Biochemist: How does our starting design, an 83-residue minibinder, sit on its target, a Rad60/SUMO-like domain-containing protein?

Target: MEVDEMDPHKMTLQELGKHFYGRTVQFKLKNGKTKTIFVQDIMNEEDDEPELTFIGGSEENEVRISEIVSACEIKK

Starting design: MSKEELYKEFKEVIEELDKENKEASEEIVEELADVLEDMPEQIKEAGREYIKENYEHGGSKAIQNWVKLIKKRPNKLIRLFNQ

Predicted complex (target, then binder):
């Protein structure tokens, strides 16, 4: 199934979990670049993260919600 | 679903993908099944996809990292997917 681009800013934490947790997601960023990560965690203030952040298993694979234009699940 | 059932499912996926490395991954798969047994079905389904995806790209290290994150805050995932 093809998954359309989504706007994480318009999604609840539960929606973000259902669509992105444990999946490979391509994020389009405000700087014009893209970053593709396998989402291992979604952190927020309860995790001492000042803004919602998608965790990909390394510091290089973290994406903060303020950096995001859109997100799309990559299916294989 | 019990820890043993999850372990069998994860093990079957690994055995299909890489029969030569099955012993190296069994301990990590068992630990993942242990942390997932109390999680909602959506997370257990994600675990099956996660193993397939990560074993092809990152092997046991990716699974180890995920286990560490789950152990850090297990109630977070329960709340995230509960209901």
């Amino acid at each position: 199934m093809e998954v359309d681009e989504m706007d994480p800013h318009k999604m609840t934490l539960q929606e973000l979990g259902k669509h992105f947790y444990g999946r490979t997601v391509q994020f389009k960023l405000k700087n014009g670049k893209t970053k593709t990560i396998f989402v291992q965690d979604i952190m927020n203030e309860e995790d001492d993260e000042p803004e919602l952040t998608f965790i990909g298993g390394s510091e290089e694979n973290e994406v903060r919600i303020s950096e995001i234009v859109s997100a799309c699940e990559i299916k294989k | 679903m019990s820890k043993e059932e999850l372990y069998k499912e994860f093990k079957e996926v690994i055995e299909e993908l890489d029969k030569e490395n099955k012993e190296a991954s069994e301990e990590i798969v068992e630990e993942l099944a242990d942390v997932l047994e109390d999680m909602p079905e959506q997370i257990k389904e994600a675990g099956r996809e996660y193993i397939k995806e990560n074993y092809e790209h990152g092997g046991s290290k990716a699974i180890q990292n995920w286990v560490k994150l789950i152990k850090k805050r297990p109630n977070k995932l329960i709340r995230l997917f509960n209901q």

Structural biologist: However plausible, the structures and binding effects here are computed, not measured. The binder's third and fourth helices cover a target strand, with Tyr50, Ala62, Asn65, Trp66 and Leu69 gathered around target Gln40. On the fifth helix, Leu77, Leu80 and Phe81 cover target Leu13, Gly17 and Tyr21. Binder Arg73, Lys76 and Arg79 face the target's acidic Asp41, Glu46 and Asp47.

Biochemist: Each step mutates the best binder so far, the parent sequence. I'm tempted to drop His57Trp with Arg73Asn from the panel. Would I miss a better binder?

Structural biologist: No, predicted binding declines sharply. Binder His57 has no lasting contact, but Arg73 reaches from a loop to form salt bridges with target Glu46 and Asp47, which neutral asparagine cannot make. The variant has no reliable placement, and either mutation could contribute.

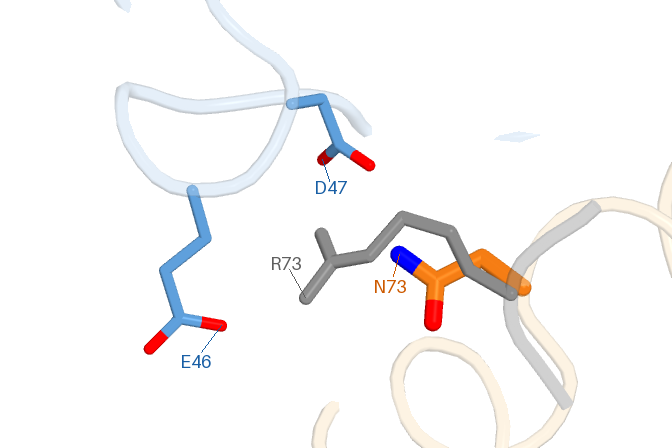
Arg73Asn near target Glu46 and Asp47, overlaid on the parent's pose, with the old side chain gray, the new orange and target residues blue. Throughout, dashed lines are the polar contacts of just the one model drawn; only those that persist from model to model count as bonds in the text.

Biochemist: How does Leu80Ala affect the thermodynamic favourability of binding?

Structural biologist: It is predicted to go down. Binder Leu80 rests against Leu13 and Gly17 on the target's helix. The new arrangement is uncertain, but alanine is probably too short to fill the space beside a glycine.

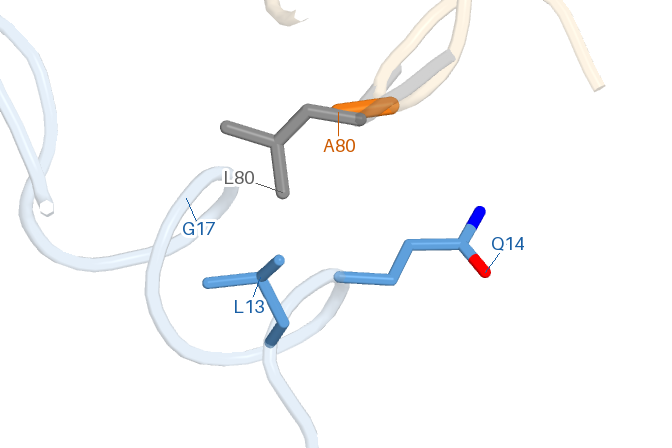
Leu80Ala beside target Leu13, Gln14 and Gly17.

Biochemist: Suppose I introduce Leu69Gln and Phe81Leu. What happens to binding?

Structural biologist: Modelled binding decreases. Binder Leu69 leans on target Gln40, while Phe81 covers target Gly17 and Tyr21. Added polarity at one site or a missing ring at the other could loosen the packing, though no dependable structure shows which.

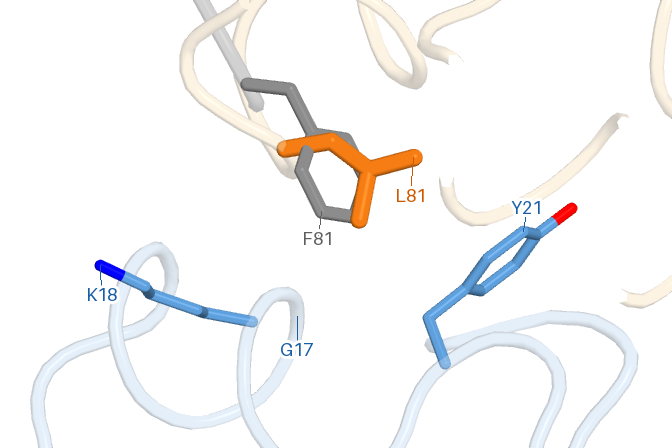
Phe81Leu with target Gly17, Lys18 and Tyr21.

Biochemist: If the Arg73Glu variant were built, would it beat the parent sequence?

Structural biologist: Probably not; it is expected to fall short. Its position on the target is unresolved, but a negative charge replaces the positive one that pairs with target Glu46 and Asp47. Lost attraction, perhaps with added repulsion, is the likely cost.

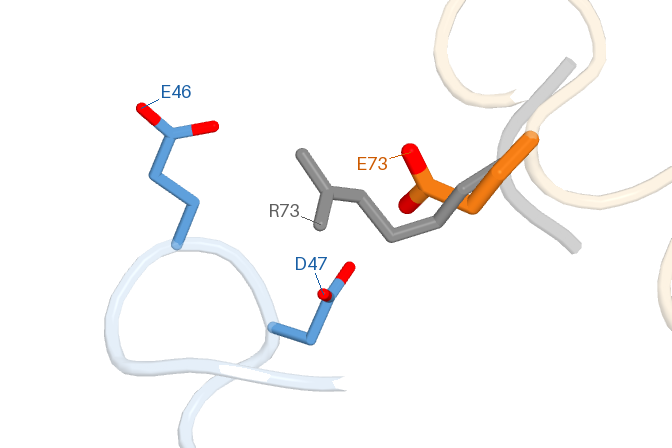
Arg73Glu beside target Glu46 and Asp47.

Biochemist: Could you check whether Glu53Tyr with Leu69Asn gives the target a stronger partner?

Structural biologist: A much weaker one is predicted. Glu53, on the binder's third helix, forms a salt bridge with the target's Lys76 that tyrosine cannot keep. Asparagine also offers less nonpolar surface than leucine to target Gln40. Without a clear bound structure, both explanations remain tentative.

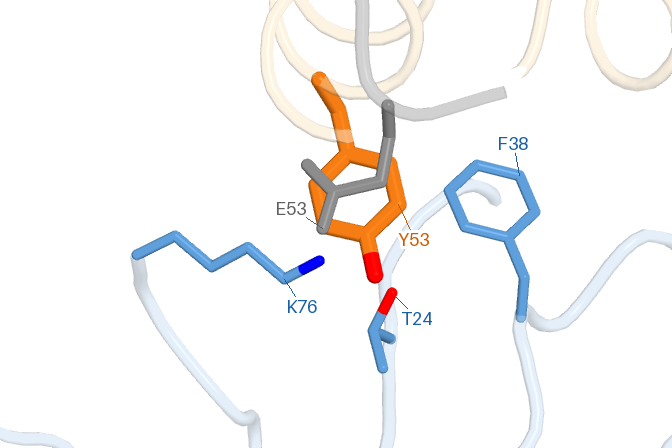
Glu53Tyr overlaid on the parent's pose, near target Thr24, Phe38 and Lys76.

Biochemist: Explain what Leu77Pro with Arg79Met does to binding.

Structural biologist: The pair severely impairs predicted binding. Binder Leu77 touches target Tyr21, and binder Arg79 pairs with target Glu46. No convincing complex emerges, but proline may distort the fifth helix, and methionine lacks the charge for a salt bridge.

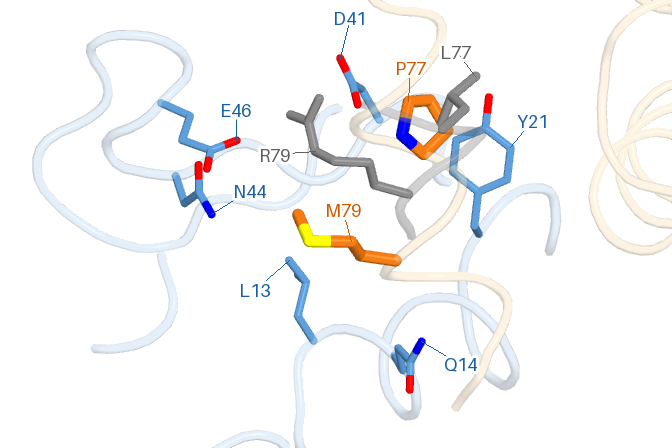
Leu77Pro and Arg79Met overlaid on the parent's pose, near target Tyr21 and Glu46.

Biochemist: Would skipping Trp66Asn with Lys76Val mean missing a better binder?

Structural biologist: No, computed binding falls steeply. Binder Trp66 hydrogen-bonds to target Tyr21 and lies against it and Gln40. Binder Lys76 bridges target Asp41 and Asp47 and bonds to the Ile42 backbone. The variant cannot be placed with confidence, but asparagine lacks the broad ring and valine the charged tip.

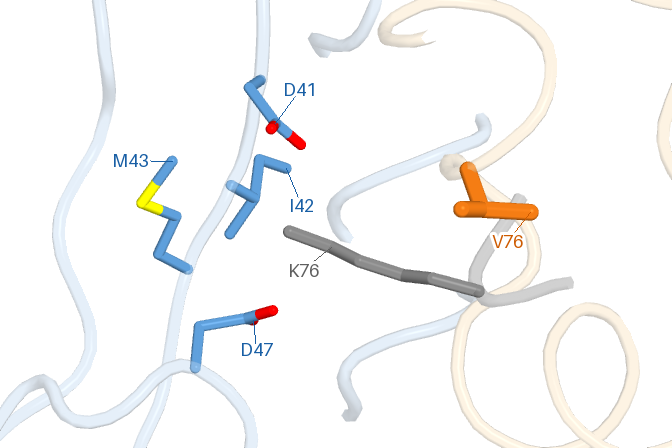
Lys76Val among target Asp41, Ile42, Met43 and Asp47.

Biochemist: What does Tyr50Leu do to the favourability of binding?

Structural biologist: It goes up in the prediction, so Leu50 enters the parent sequence. The tyrosine contacts target Phe38 and Gln40, whereas leucine settles against target Tyr21. Binder Asn54 now hydrogen-bonds to Gln40, binder His57 meets Phe38, and Arg73 gains a salt bridge to target Asp48. The smaller side chain may let the third helix seat differently.

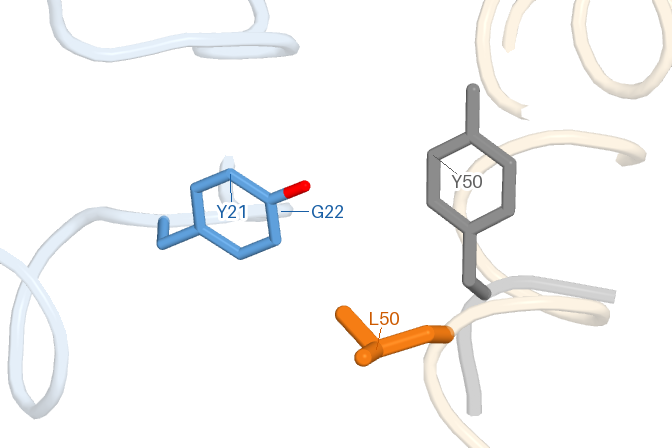
Tyr50Leu near target Tyr21 and Gly22, with the old binder overlaid on the new pose.

Biochemist: What happens if I introduce Val29Ala and Leu69Arg?

Structural biologist: Predicted binding increases, and both mutations carry forward. Arg69 keeps the packing against target Gln40 and adds a salt bridge to Asp41, while binder Glu49 pairs with target Arg23. Position 29, on the second helix, has no persistent contact either way. Arginine's long stem and positive tip seem well suited to position 69, though its effect is not isolated.

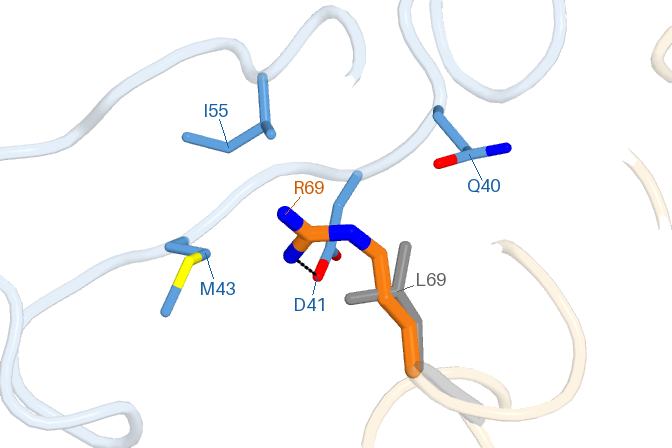
Leu69Arg with target Gln40, Asp41, Met43 and Ile55.

Biochemist: Would a variant with Ser60Ile and Asn82Leu beat the parent sequence?

Structural biologist: Most likely, by the prediction, and it becomes the parent sequence. Binder Asn82 only grazes target Gln14; afterwards, the backbones of binder Leu82 and Gln83 both hydrogen-bond to it. Position 60 makes no sustained contact, and binder Glu49 loses its salt bridge. The binder's tail may sit better, but neither mutation can take sole credit.

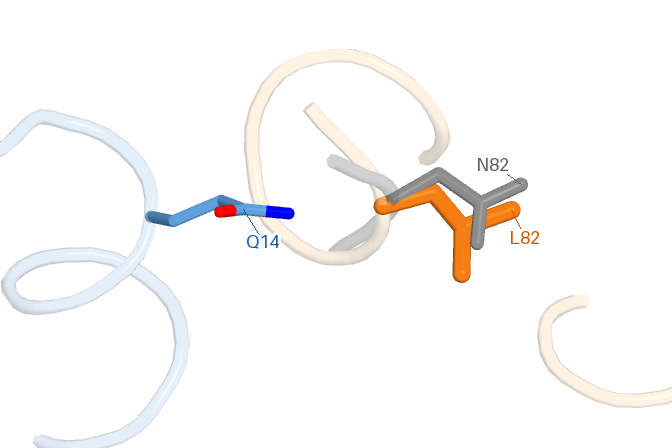
Asn82Leu beside target Gln14.

Biochemist: Does Lys76His with Arg79Tyr give the target a stronger partner?

Structural biologist: No, a far weaker one, as modelled. His76 hydrogen-bonds to target Asp41 and Ile42 but loses lysine's salt bridges. Arg79, which in this parent engages target Asn44, Glu46 and Asp47, gives way to a tyrosine lying on target Leu13 and Gln14. Those contacts apparently cannot replace positive charge beside the acidic loop.

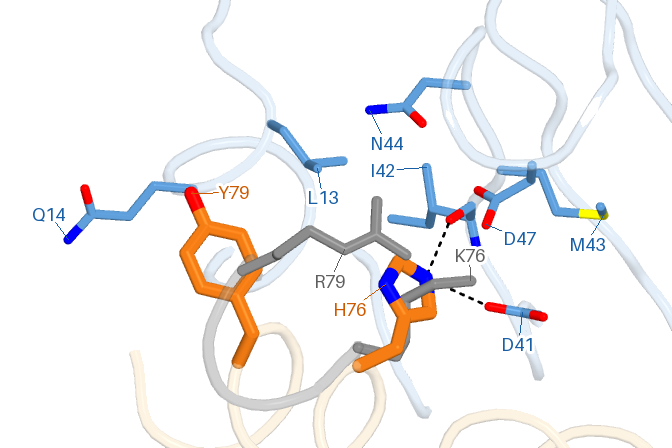
Lys76His and Arg79Tyr near target Leu13, Gln14, Asp41 and Asp47.

Biochemist: Explain how Asn65Ala with Arg69Gln affects binding.

Structural biologist: Together they greatly impair computed binding. Gln69 hydrogen-bonds to target Gln40 and Asp41, but lacks arginine's salt bridge and its packing against target Ile55. Binder Asn54 and Ala62 also lose their bonds to Gln40. Binder Asn65 has little contact to lose, which points toward position 69 without proving it.

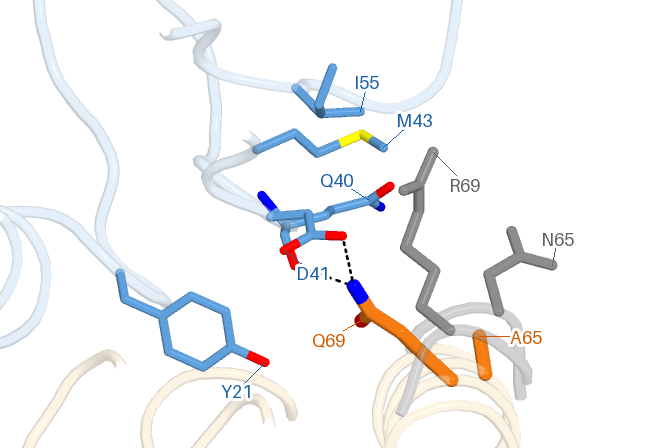
Asn65Ala and Arg69Gln near target Gln40, Asp41 and Ile55.

Biochemist: If I drop Leu50Met with Arg79Tyr, am I missing a better binder?

Structural biologist: No, binding is expected to decline. Met50 still touches target Tyr21 and adds Gly22. Tyr79 again leaves the acidic loop for target Leu13, and binder Phe81 loses contact with target Gly17. Binder Arg73 picks up target Glu46, but that does not seem to compensate.

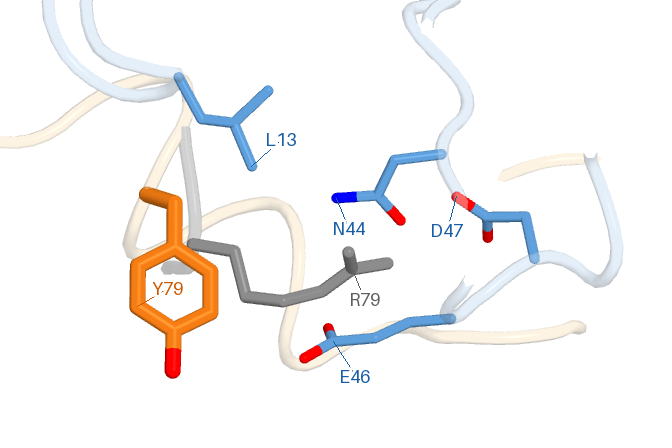
Arg79Tyr with target Leu13, Asn44, Glu46 and Asp47.

Biochemist: How does the favourability of binding respond to His57Asn with Trp66Tyr?

Structural biologist: It drops a long way in the prediction. Tyr66 preserves tryptophan's contacts with target Tyr21 and Gln40, while Asn57 trades packing on target Phe38 for a bond to the target's Gly57 backbone. Binder Leu50 and Asn54 lose packing too. The third helix seems to shift, and either smaller side chain could be responsible.

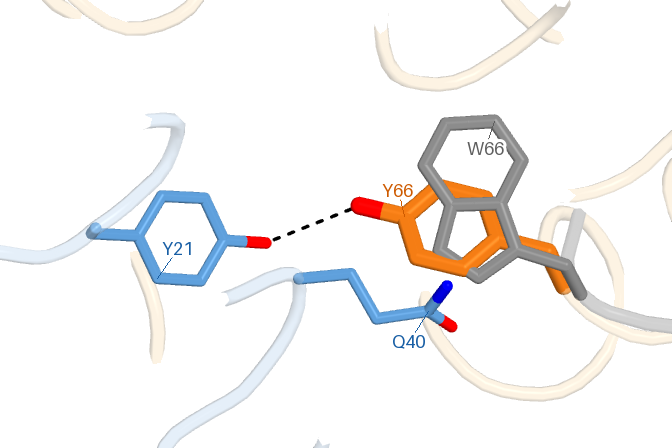
Trp66Tyr near target Tyr21 and Gln40, with the old binder overlaid on the new pose.

Biochemist: Say I introduce Arg79Asn and Gln83Arg. What happens?

Structural biologist: Predicted binding decreases. Short, neutral Asn79 hardly reaches the target, giving up the salt bridges to its Glu46 and Asp47. At the binder's tip, Arg83 loses the backbone bond to target Gln14. Both losses could matter.

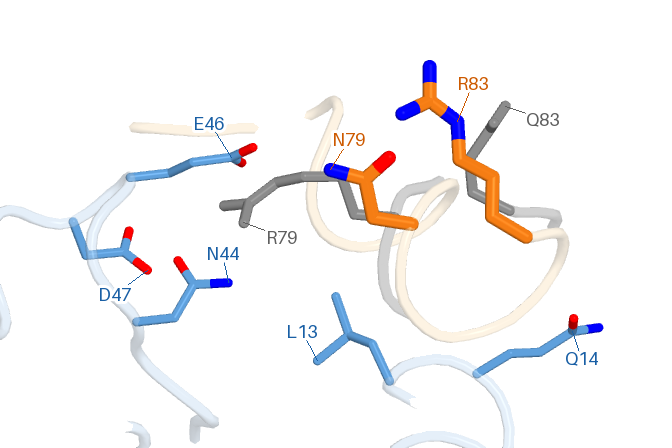
Arg79Asn and Gln83Arg near target Gln14, Glu46 and Asp47.

Biochemist: Assuming Arg69Lys with Leu77Phe were built, would it beat the parent sequence?

Structural biologist: Probably not; it is predicted to fall far short. Lys69 keeps the positive charge but engages target Gln40, losing the Asp41 salt bridge and the Ile55 packing. Phe77 still lies against target Tyr21, while binder Arg73 and Arg79 each lose a hydrogen bond to the acidic loop. Arginine's shape may matter beyond its charge, or the bulkier ring may displace its neighbours.

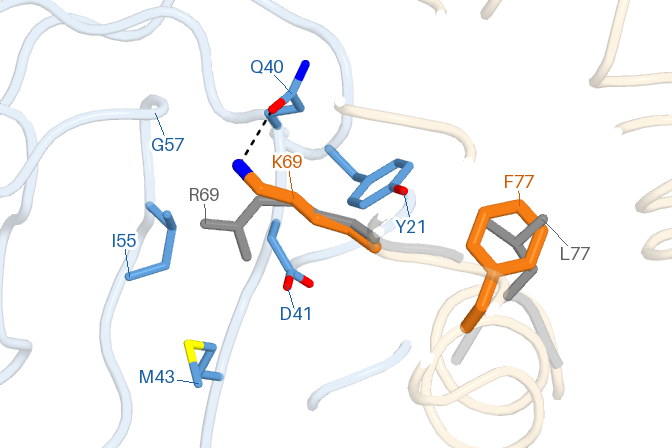
Arg69Lys and Leu77Phe near target Tyr21, Gln40, Asp41 and Ile55.

Biochemist: Could you check whether Ala62Thr with Ile70Leu gives the target a stronger partner?

Structural biologist: Yes, a stronger one as modelled, and both mutations stay. Thr62 keeps alanine's backbone hydrogen bond to target Gln40, and Leu70, like isoleucine, only brushes target Tyr21. Binder Leu80 even loses contact with target Ile42, so the contacts do not explain the gain.

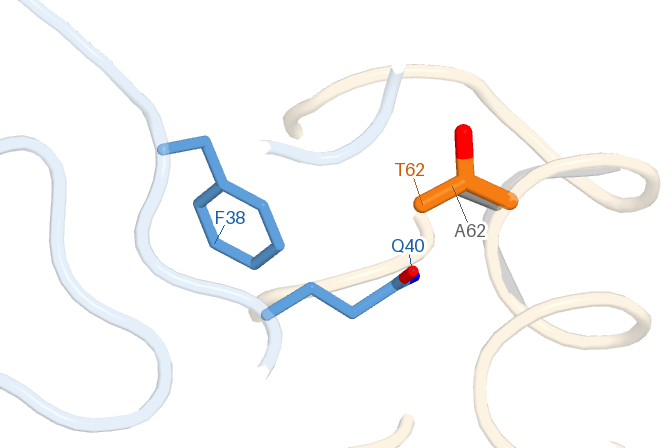
Ala62Thr beside target Phe38 and Gln40.

Biochemist: Explain what Arg73Ala with Leu80Phe does to binding.

Structural biologist: The pair impairs computed binding. Phe80 keeps leucine's contacts with target Leu13, Gly17 and Tyr21 and also reaches Ile42. Ala73, however, gives up the salt bridges to target Asp47 and Asp48. The missing charge is the likelier cost, though this step cannot show how phenylalanine would fare alone.

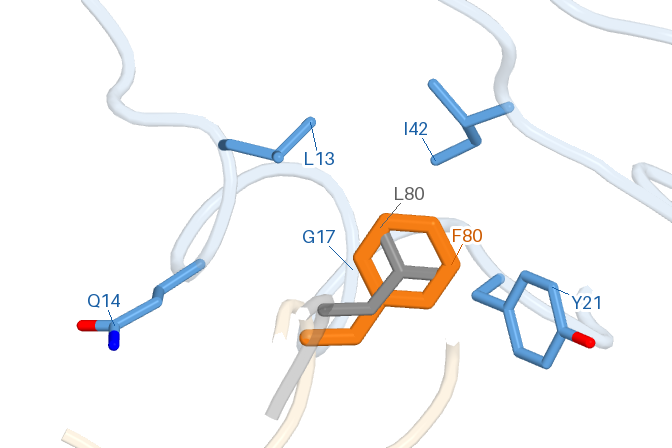
Leu80Phe among target Leu13, Gly17, Tyr21 and Ile42.

Biochemist: I'm tempted to leave out Leu77Met with Leu80Gln. Would I miss a better binder?

Structural biologist: No, predicted binding declines heavily. Both binder leucines rest against target Tyr21, and Leu80 also covers target Leu13 and Gly17. Where the variant sits is unclear. Polar glutamine probably suits this nonpolar patch poorly, and the more flexible methionine may add to the loss.

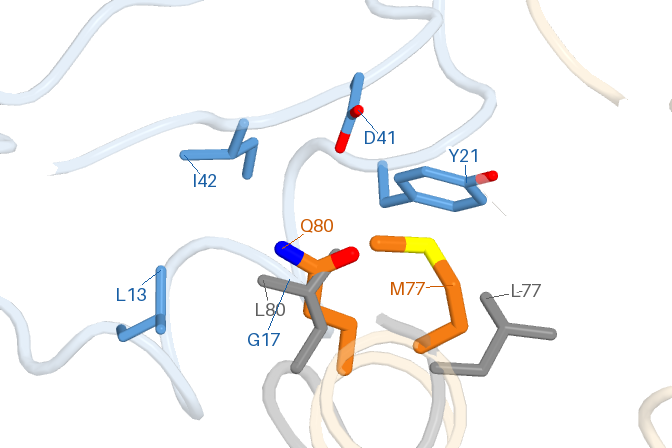
Leu77Met and Leu80Gln near target Leu13, Gly17 and Tyr21.

Biochemist: Which design comes out best overall?

Structural biologist: The one carrying Val29Ala, Tyr50Leu, Ser60Ile, Ala62Thr, Leu69Arg, Ile70Leu and Asn82Leu. It is predicted to bind far better than the starting design, and its interface is modelled with confidence.

Final design: MSKEELYKEFKEVIEELDKENKEASEEIAEELADVLEDMPEQIKEAGRELIKENYEHGGIKTIQNWVKRLKKRPNKLIRLFLQ

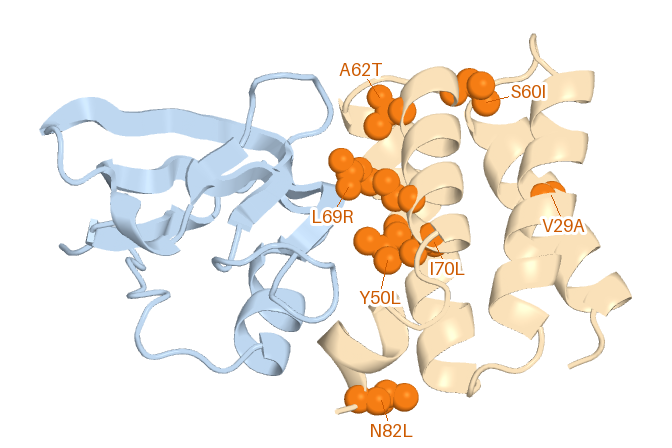
The whole final complex, with the target pale blue, the binder pale orange and the side chains that differ from the start as orange spheres.

Biochemist: So what does this target want from a binder?

Structural biologist: The predictions favour positive side chains facing the target's Asp41, Glu46, Asp47 and Asp48: arginine at binder positions 69, 73 and 79, and lysine at 76. They also favour nonpolar cover over target Leu13, Gly17 and Tyr21, supplied by binder Leu50, Leu77, Leu80 and Phe81. Between these regions, binder Trp66 spans target Tyr21 and Gln40, binder Asn54 and the Thr62 backbone hydrogen-bond to Gln40, and binder Glu53 and His57 lie against target Phe38.

The clearest things to avoid, each seen in isolation, are glutamate at 73, alanine at 80 and tyrosine in place of leucine at 50. Paired mutations argue, less directly, against neutralising the basic residues, putting a polar side chain at 80 or proline in the fifth helix, and shrinking the rings at 57 and 66. Even conservative swaps deserve caution, since Arg69Lys and Trp66Tyr each appear in a variant with much poorer predicted binding.